# Design review of a minibinder against a Solanum reverse transcriptase zinc-binding domain-containing protein

The surface covered by the binder was mostly helical and hydrophobic, with a tryptophan-rich face beside a C-terminal stretch of leucine, valine, methionine and acidic residues. It belonged to a reverse transcriptase zinc-binding domain-containing protein from Solanum, of which this sequence may be one domain.

Target sequence: MKRGIQLSPRCFLCGEEAETVNHLFLHCRITNILWSIFINSKGLLWVMPRNIVQALKIWSSFAYISGHKERWKIIPTCIWWSVWKERNLRCFQNKSNSIQKMKMNCLVLFHFWCKQEYMEDLESVMNALDTL

Starting binder sequence: MSEKTELAIKALGPFGMMAIFMGLMKNPKNPKKGLKEASDFADRLFERLKKKIKKEDYEELEEVYEQVKQLIRDLLKEV

A model of the two together, with the target as the first chain:
């Protein structure tokens, strides 16, 4: 018996498909609204890849070309954390945010981290936290 | 809520996700290794953030930590 995201219940965000990791983070209609904020603002011709690893590889190649690779990496991080938080809110607390609230929270988080010194590796993050 | 507490709570989730992102990208042939590295990072991050906040705020930070750890556990089942 399997537990977690891969389980058979319909996706807690869209209610339309089975909840899998790839659906929740890439293909879910609600999640794609969040991705589109950033994809459209960058003018990208984007077709969502089949799985997360492929998505990250393609996204990273755009980051290299764009010349702002530090801020580019923040985008999937903000989207995925926002999605995971909302999924857990709905699943375990039987509460939900509107899509407009989700979009606003995601953008607030993105702008908050854009103001911080971007850290390319995890040890730099740890070192920065020690100075706080 | 203090500025340090707000920063700690806001940092843990996103940097936990960053660790997952980086772990999978660095270990494309061995995603389990990448996820274990992300789990170790989340543990270290959580412990360091606890040192920045008052004990009365630990429960709030712990809730975010558990959400990150649960996602890592779920991802480990799929790879």
């Amino acid at each position: 018996m399997k537990r977690g995201i891969q389980l058979s219940p319909r996706c807690f965000l869209c209610g339309e498909e089975a909840e899998t990791v790839n659906h929740l983070f890439l293909h879910c209609r609600i999640t794609n609204i969040l991705w589109s904020i950033f994809i459209n603002s960058k003018g990208l011709l984007w077709v969502m890849p089949r799985n997360i690893v492929q998505a990250l590889k393609i996204w990273s190649s755009f980051a290299y070309i764009s010349g702002h690779k530090e801020r580019w990496k923040i985008i999937p991080t903000c989207i995925w954390w926002s999605v995971w938080k909302e999924r857990n809110l709905r699943c375990f607390q039987n509460k939900s945010n509107s899509i407009q609230k989700m979009k606003m929270n995601c953008l607030v988080l993105f702008h908050f981290w854009c103001k911080q010194e971007y850290m390319e590796d995890l040890e730099s993050v740890m070192n920065a936290l020690d100075t706080l | 809520m203090s500025e340090k507490t707000e920063l700690a709570i806001k940092a843990l989730g996103p940097f936990g996700m960053m660790a997952i992102f980086m772990g999978l990208m660095k270990n494309p042939k061995n995603p389990k290794k990448g996820l274990k590295e992300a789990s170790d990072f989340a543990d270290r991050l959580f412990e360091r953030l606890k040192k920045k906040i008052k004990k009365e705020d630990y429960e709030e930070l712990e809730e975010v930590y558990e959400q990150v750890k649960q996602l890592i556990r779920d991802l480990l089942k799929e790879v």

All structures and binding outcomes described here were computed, and none was measured.

The binder had 79 residues in three helices. Helix 1 lay across target W80, W81 and W113, helix 2 followed the target's C-terminal stretch, and helix 3 met target V21, F25 and W84. Each mutant was made from, and compared with, the best design so far, called the current lead.

## M18F

M18F, in helix 1, was expected to enhance affinity and became the current lead. Methionine had rested against target T77, whereas phenylalanine reached K73, M119, D121, L122 and V125. The broad ring probably filled the space between these two target segments better than the slender chain had.

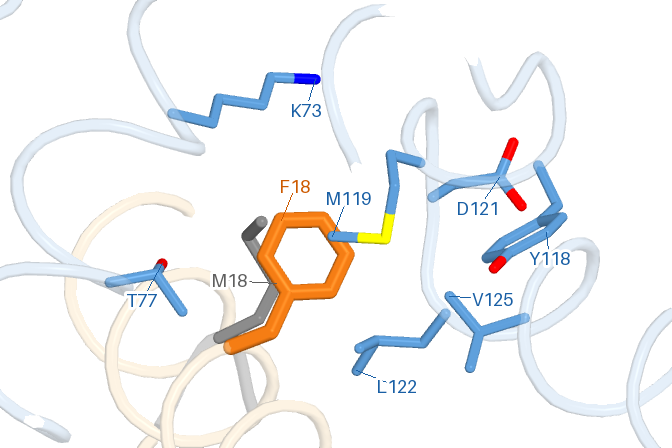
M18F is shown with the old side chain gray, the new one orange, and target residues including K73, T77, M119 and L122 blue. Dashes in these pictures mark polar contacts in a single prediction; the text follows the consensus of the predictions, so the two can differ.

## G23N

G23N left predicted affinity about the same and was not kept. This helix 1 glycine had no consistent contact with the target, and asparagine only grazed target L122, apparently too little to matter.

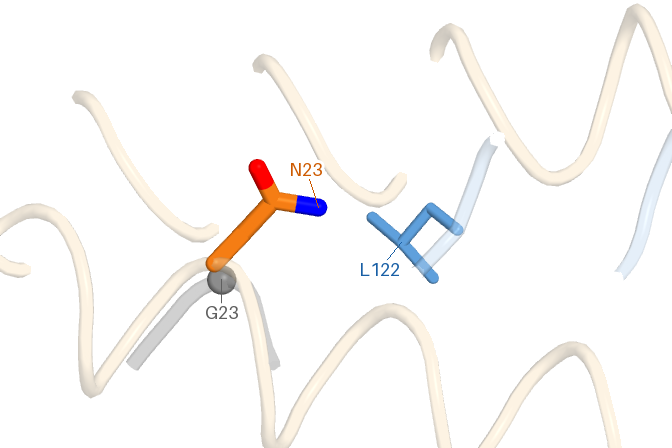
G23N is shown beside target L122.

## L7P and L45Q

The calculation was indifferent to L7P with L45Q, so the current lead stood. In helix 1, proline exchanged a faint contact with target L132 for packing against F112 and Y118. In helix 2, glutamine gave up leucine's contact with target L129 and only brushed V125. The binder also shifted, bringing its K10 onto target L109, F112 and W113 while its P14 and F15 lost contacts. Gains and losses may have cancelled.

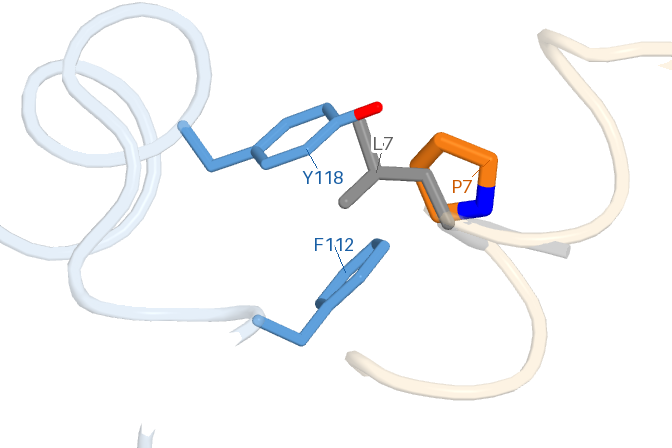
L7P is shown near target F112 and Y118, with the old binder laid onto the new pose.

## I20M

I20M, in helix 1, was disfavored by the calculation and dropped. Neither side chain made lasting contact with the target. Elsewhere, binder L49 gained target L129 and binder V64 lost target W81, but these changes did not clearly explain the result.

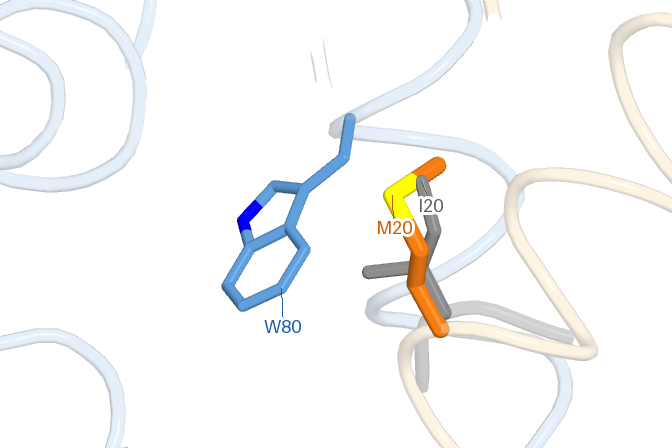
I20M is shown with target W80.

## K52A

A large reduction in affinity was expected from K52A, which was discarded. The helix 2 lysine had hydrogen-bonded to the backbone of target L129 and leaned against L132. Alanine lacked the reach and the polar tip, so an anchor at the target's C-terminus may have been lost. The mutant could not be placed reliably, leaving its contacts unknown.

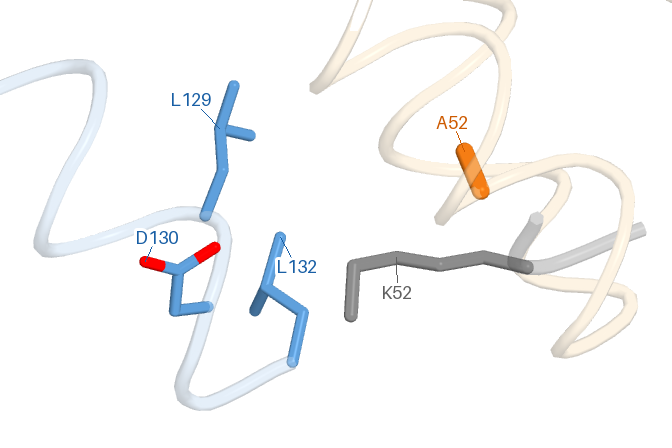
K52A is shown near target L129, D130 and L132, with the mutant laid onto the earlier design's pose.

## L71E

The calculation strongly disfavored L71E, and the current lead was retained. This helix 3 leucine had sat against target F25 and W84. No trustworthy arrangement emerged for the mutant, but a likely explanation was the cost of burying a charged carboxylate against two aromatic rings.

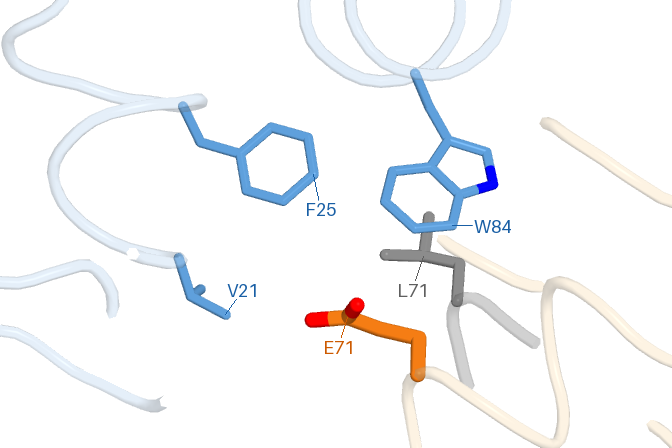
L71E is shown with target V21, F25 and W84.

## K52Q

With K52Q, expected affinity hardly moved, and lysine stayed. Glutamine lost the hydrogen bond to the backbone of target L129 and only skimmed L129 and L132, while binder L49 gained contact with target L129. Neither the charge nor that bond therefore seemed essential. A long polar side chain may have sufficed, although such light contacts did not fully explain the difference from alanine.

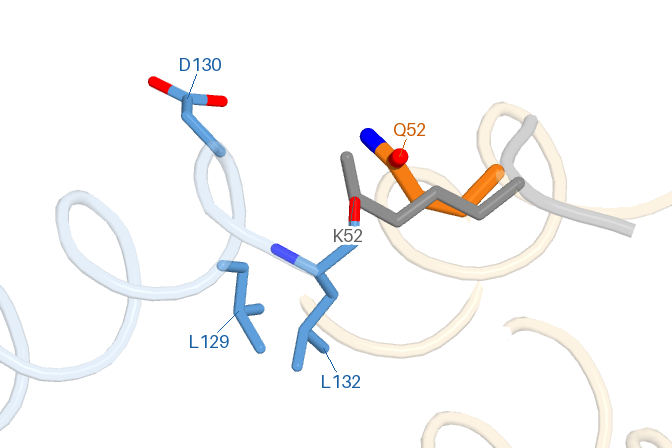
K52Q is shown beside target L129, D130 and L132.

## F21V

F21V was expected to enhance affinity greatly, and it joined M18F in the current lead. The helix 1 phenylalanine had contacted target L56, W72, K73 and P76. Valine kept P76 and added W80, and neighboring binder M22 gained target D121. The smaller side chain may have let the helix seat more comfortably, suggesting that fit mattered more here than reach.

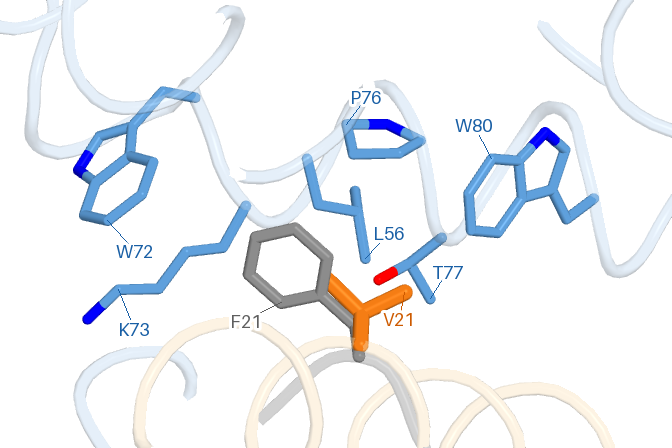
F21V is shown among target L56, W72, K73, P76 and W80.

## K4L and L75N

Together, K4L and L75N were expected to reduce affinity, and neither was kept. In helix 1, leucine lost the contact that lysine had made with target L132. In helix 3, L75 had packed against target V21, whereas asparagine only grazed V21, F25 and I52. Binder P14, V64 and Q67 also lost contacts. An amide probably suited that nonpolar patch poorly, although this mutant could not separate the two edits.

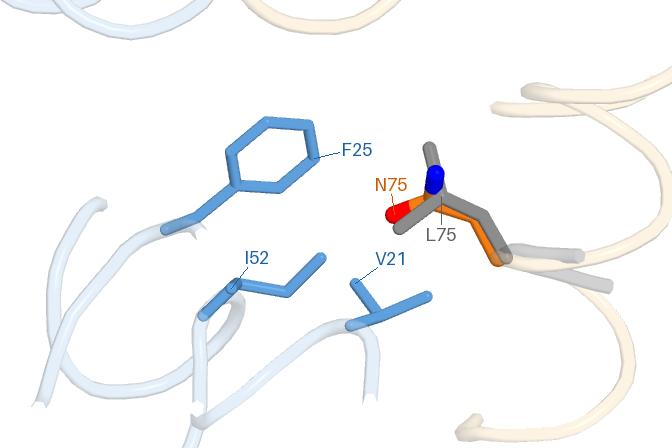
L75N is shown with target V21, F25 and I52.

## L75Q

L75Q was disfavored by the calculation and set aside. Glutamine kept target V21 and reached I52, and binder E78 gained a hydrogen bond to the backbone of target V21. However, binder P14 lost target L109, binder V64 lost target W81, and binder Q67 lost its backbone hydrogen bond with target W84. The same losses had accompanied K4L with L75N, hinting that a polar residue at position 75 disturbed packing farther along the interface.

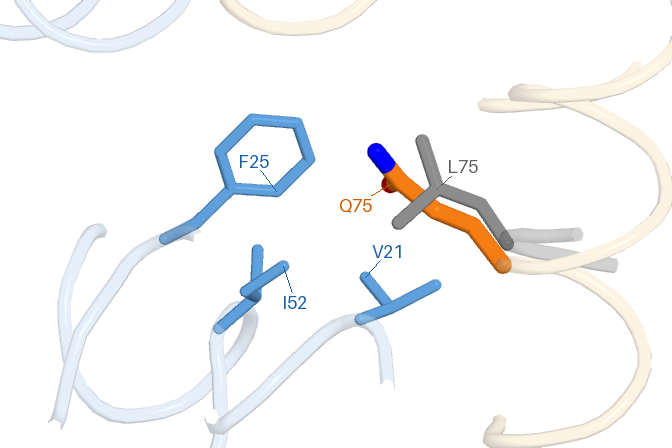
L75Q is shown with target V21, F25 and I52.

## M17H and K52M

Lower affinity was predicted for M17H with K52M, so the current lead stood. In helix 1, methionine had lain against target T77, W80 and W81, while the more polar histidine met F25, W81 and W84. At binder position 52, methionine touched target L132 but could not make lysine's hydrogen bonds to the backbone of L129 and L132. Either edit, or both, could have been responsible.

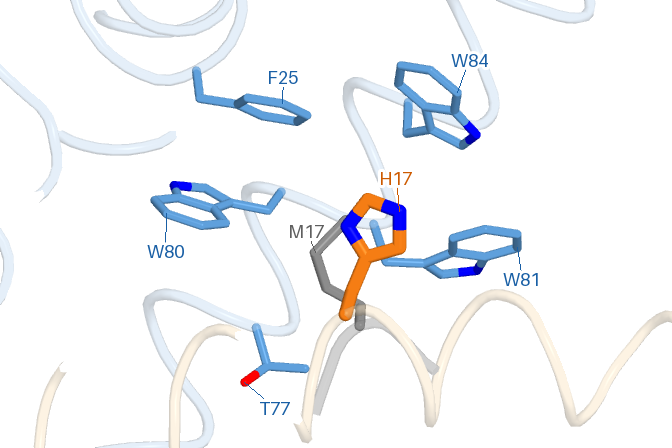
M17H is shown among target F25, T77, W80, W81 and W84.

## V79A

V79A made no appreciable difference to computed affinity and was not adopted. The binder's last residue, in a loop, had only brushed target V53, and alanine made no stable contact. There was apparently little to lose.

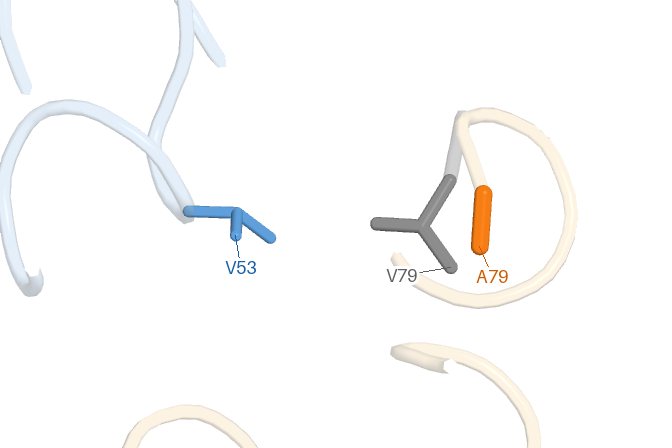
V79A is shown near target V53.

## P14L and F15W

The calculation disfavored the helix 1 pair P14L and F15W, which was dropped. Leucine kept proline's contacts with target W81, L109 and W113. Tryptophan kept phenylalanine's contacts with target W113, Y118, M119 and V125 but lost L129. Nearby, binder F18 traded target V125 for W113, and binder M22 lost target D121. Enlarging both neighbors at once may have crowded this region.

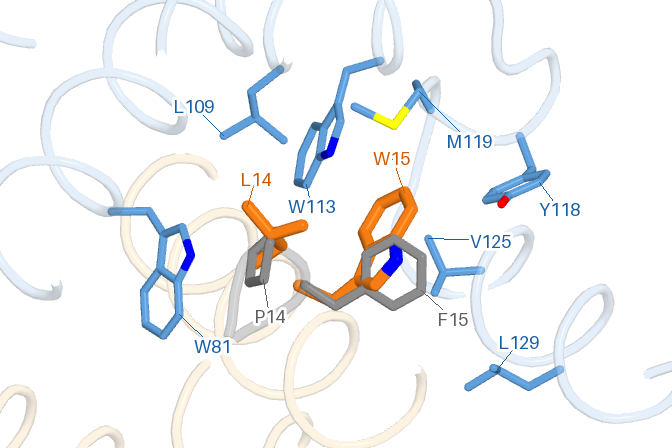
P14L and F15W are shown with target residues including W81, W113, Y118 and L129.

## L71I

Expected affinity was essentially unchanged by L71I, and leucine remained. Isoleucine lay against the same target rings, F25 and W84, while contacts rearranged around binder Q67, Q70 and E78. Set beside the glutamate result, this suggested that hydrophobic character mattered more here than exact branching.

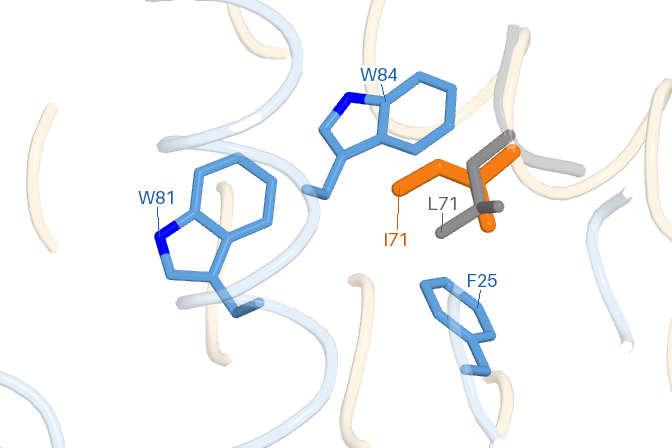
L71I is shown with target F25, W81 and W84.

## P14Q and F18V

P14Q combined with F18V was expected to reduce affinity and was not carried forward. Glutamine retained target W81 and W113 but lost L109. Valine retained target T77, M119 and L122 and added W113, but lost K73, D121 and V125. Removing the ring was a plausible cause, given the M18F result, though placing an amide between tryptophans may also have been costly.

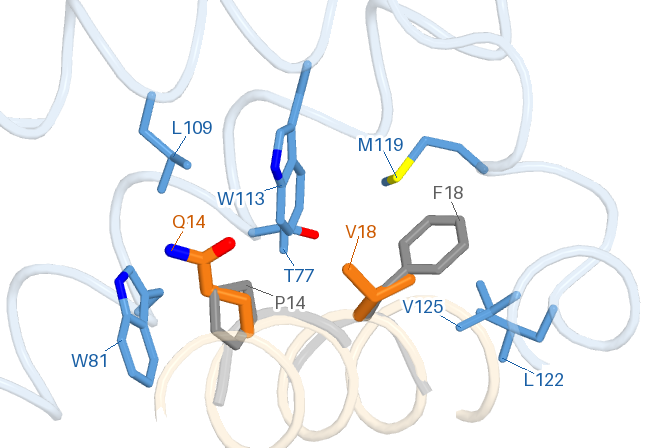
P14Q and F18V are shown with target residues including T77, W81, W113 and L122.

## P14V and F15M

P14V with F15M was favored by the calculation and became the current lead. Valine held target W81 and W113 without proline's contact to L109. Methionine held target W113, Y118, V125 and L129 without phenylalanine's contact to M119. Farther along helix 1, binder F18 gained target I74 and E120, and binder V21 gained target L56, although in helix 2 R44 lost its salt bridge to target E123. A compact residue beside a flexible one may have helped helix 1 settle, but neither edit was tested alone.

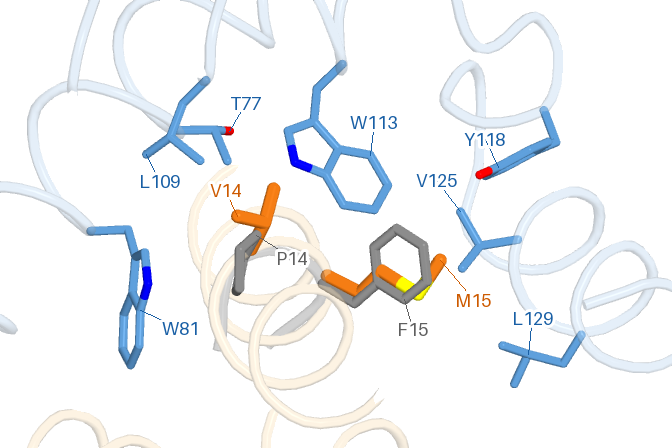
P14V and F15M are shown with target residues including W81, W113, Y118, V125 and L129.

## The design with P14V, F15M, M18F and F21V

The best design overall carried these four edits, all in helix 1. It was expected to have much higher affinity than the starting binder, and its interface was predicted with confidence.

Final binder sequence: MSEKTELAIKALGVMGMFAIVMGLMKNPKNPKKGLKEASDFADRLFERLKKKIKKEDYEELEEVYEQVKQLIRDLLKEV

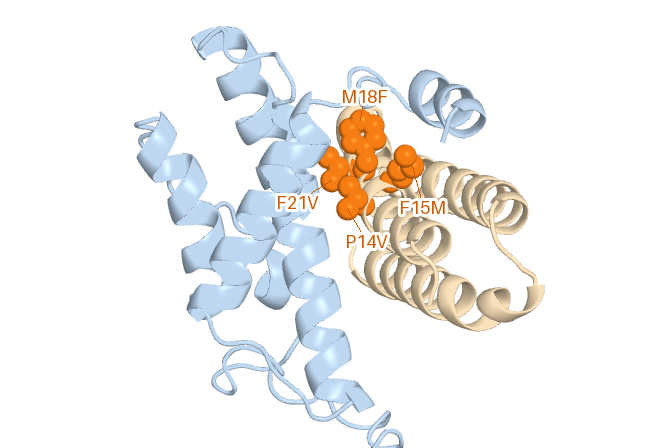
The whole final complex is shown with the target pale blue, the binder pale orange, and side chains that differ from the start as orange spheres.

## What the predictions favored on this target

The predictions favored a nonpolar helix 1 face with carefully sized side chains. This meant an aromatic ring at binder position 18, between target K73 and the M119 to V125 segment, and a small branched residue at 21, against target P76 and W80. Valine and methionine were favored as a pair at binder positions 14 and 15, around target W113.

On helix 3, the calculation preferred leucine or isoleucine at 71, against target F25 and W84, and leucine at 75, against target V21 and I52. On helix 2, it accepted lysine or glutamine at 52, near the target's C-terminus. Binder F41 packed against target L122, V125 and M126, and binder R48 formed a salt bridge with target D130, but neither was varied.

The clearest edits to avoid, according to the predictions, were alanine at binder position 52 and glutamate at 71. Glutamine at 75, methionine at 20 and joint enlargement of 14 and 15 to leucine and tryptophan were also disfavored, while the edits at peripheral positions 23 and 79 changed little.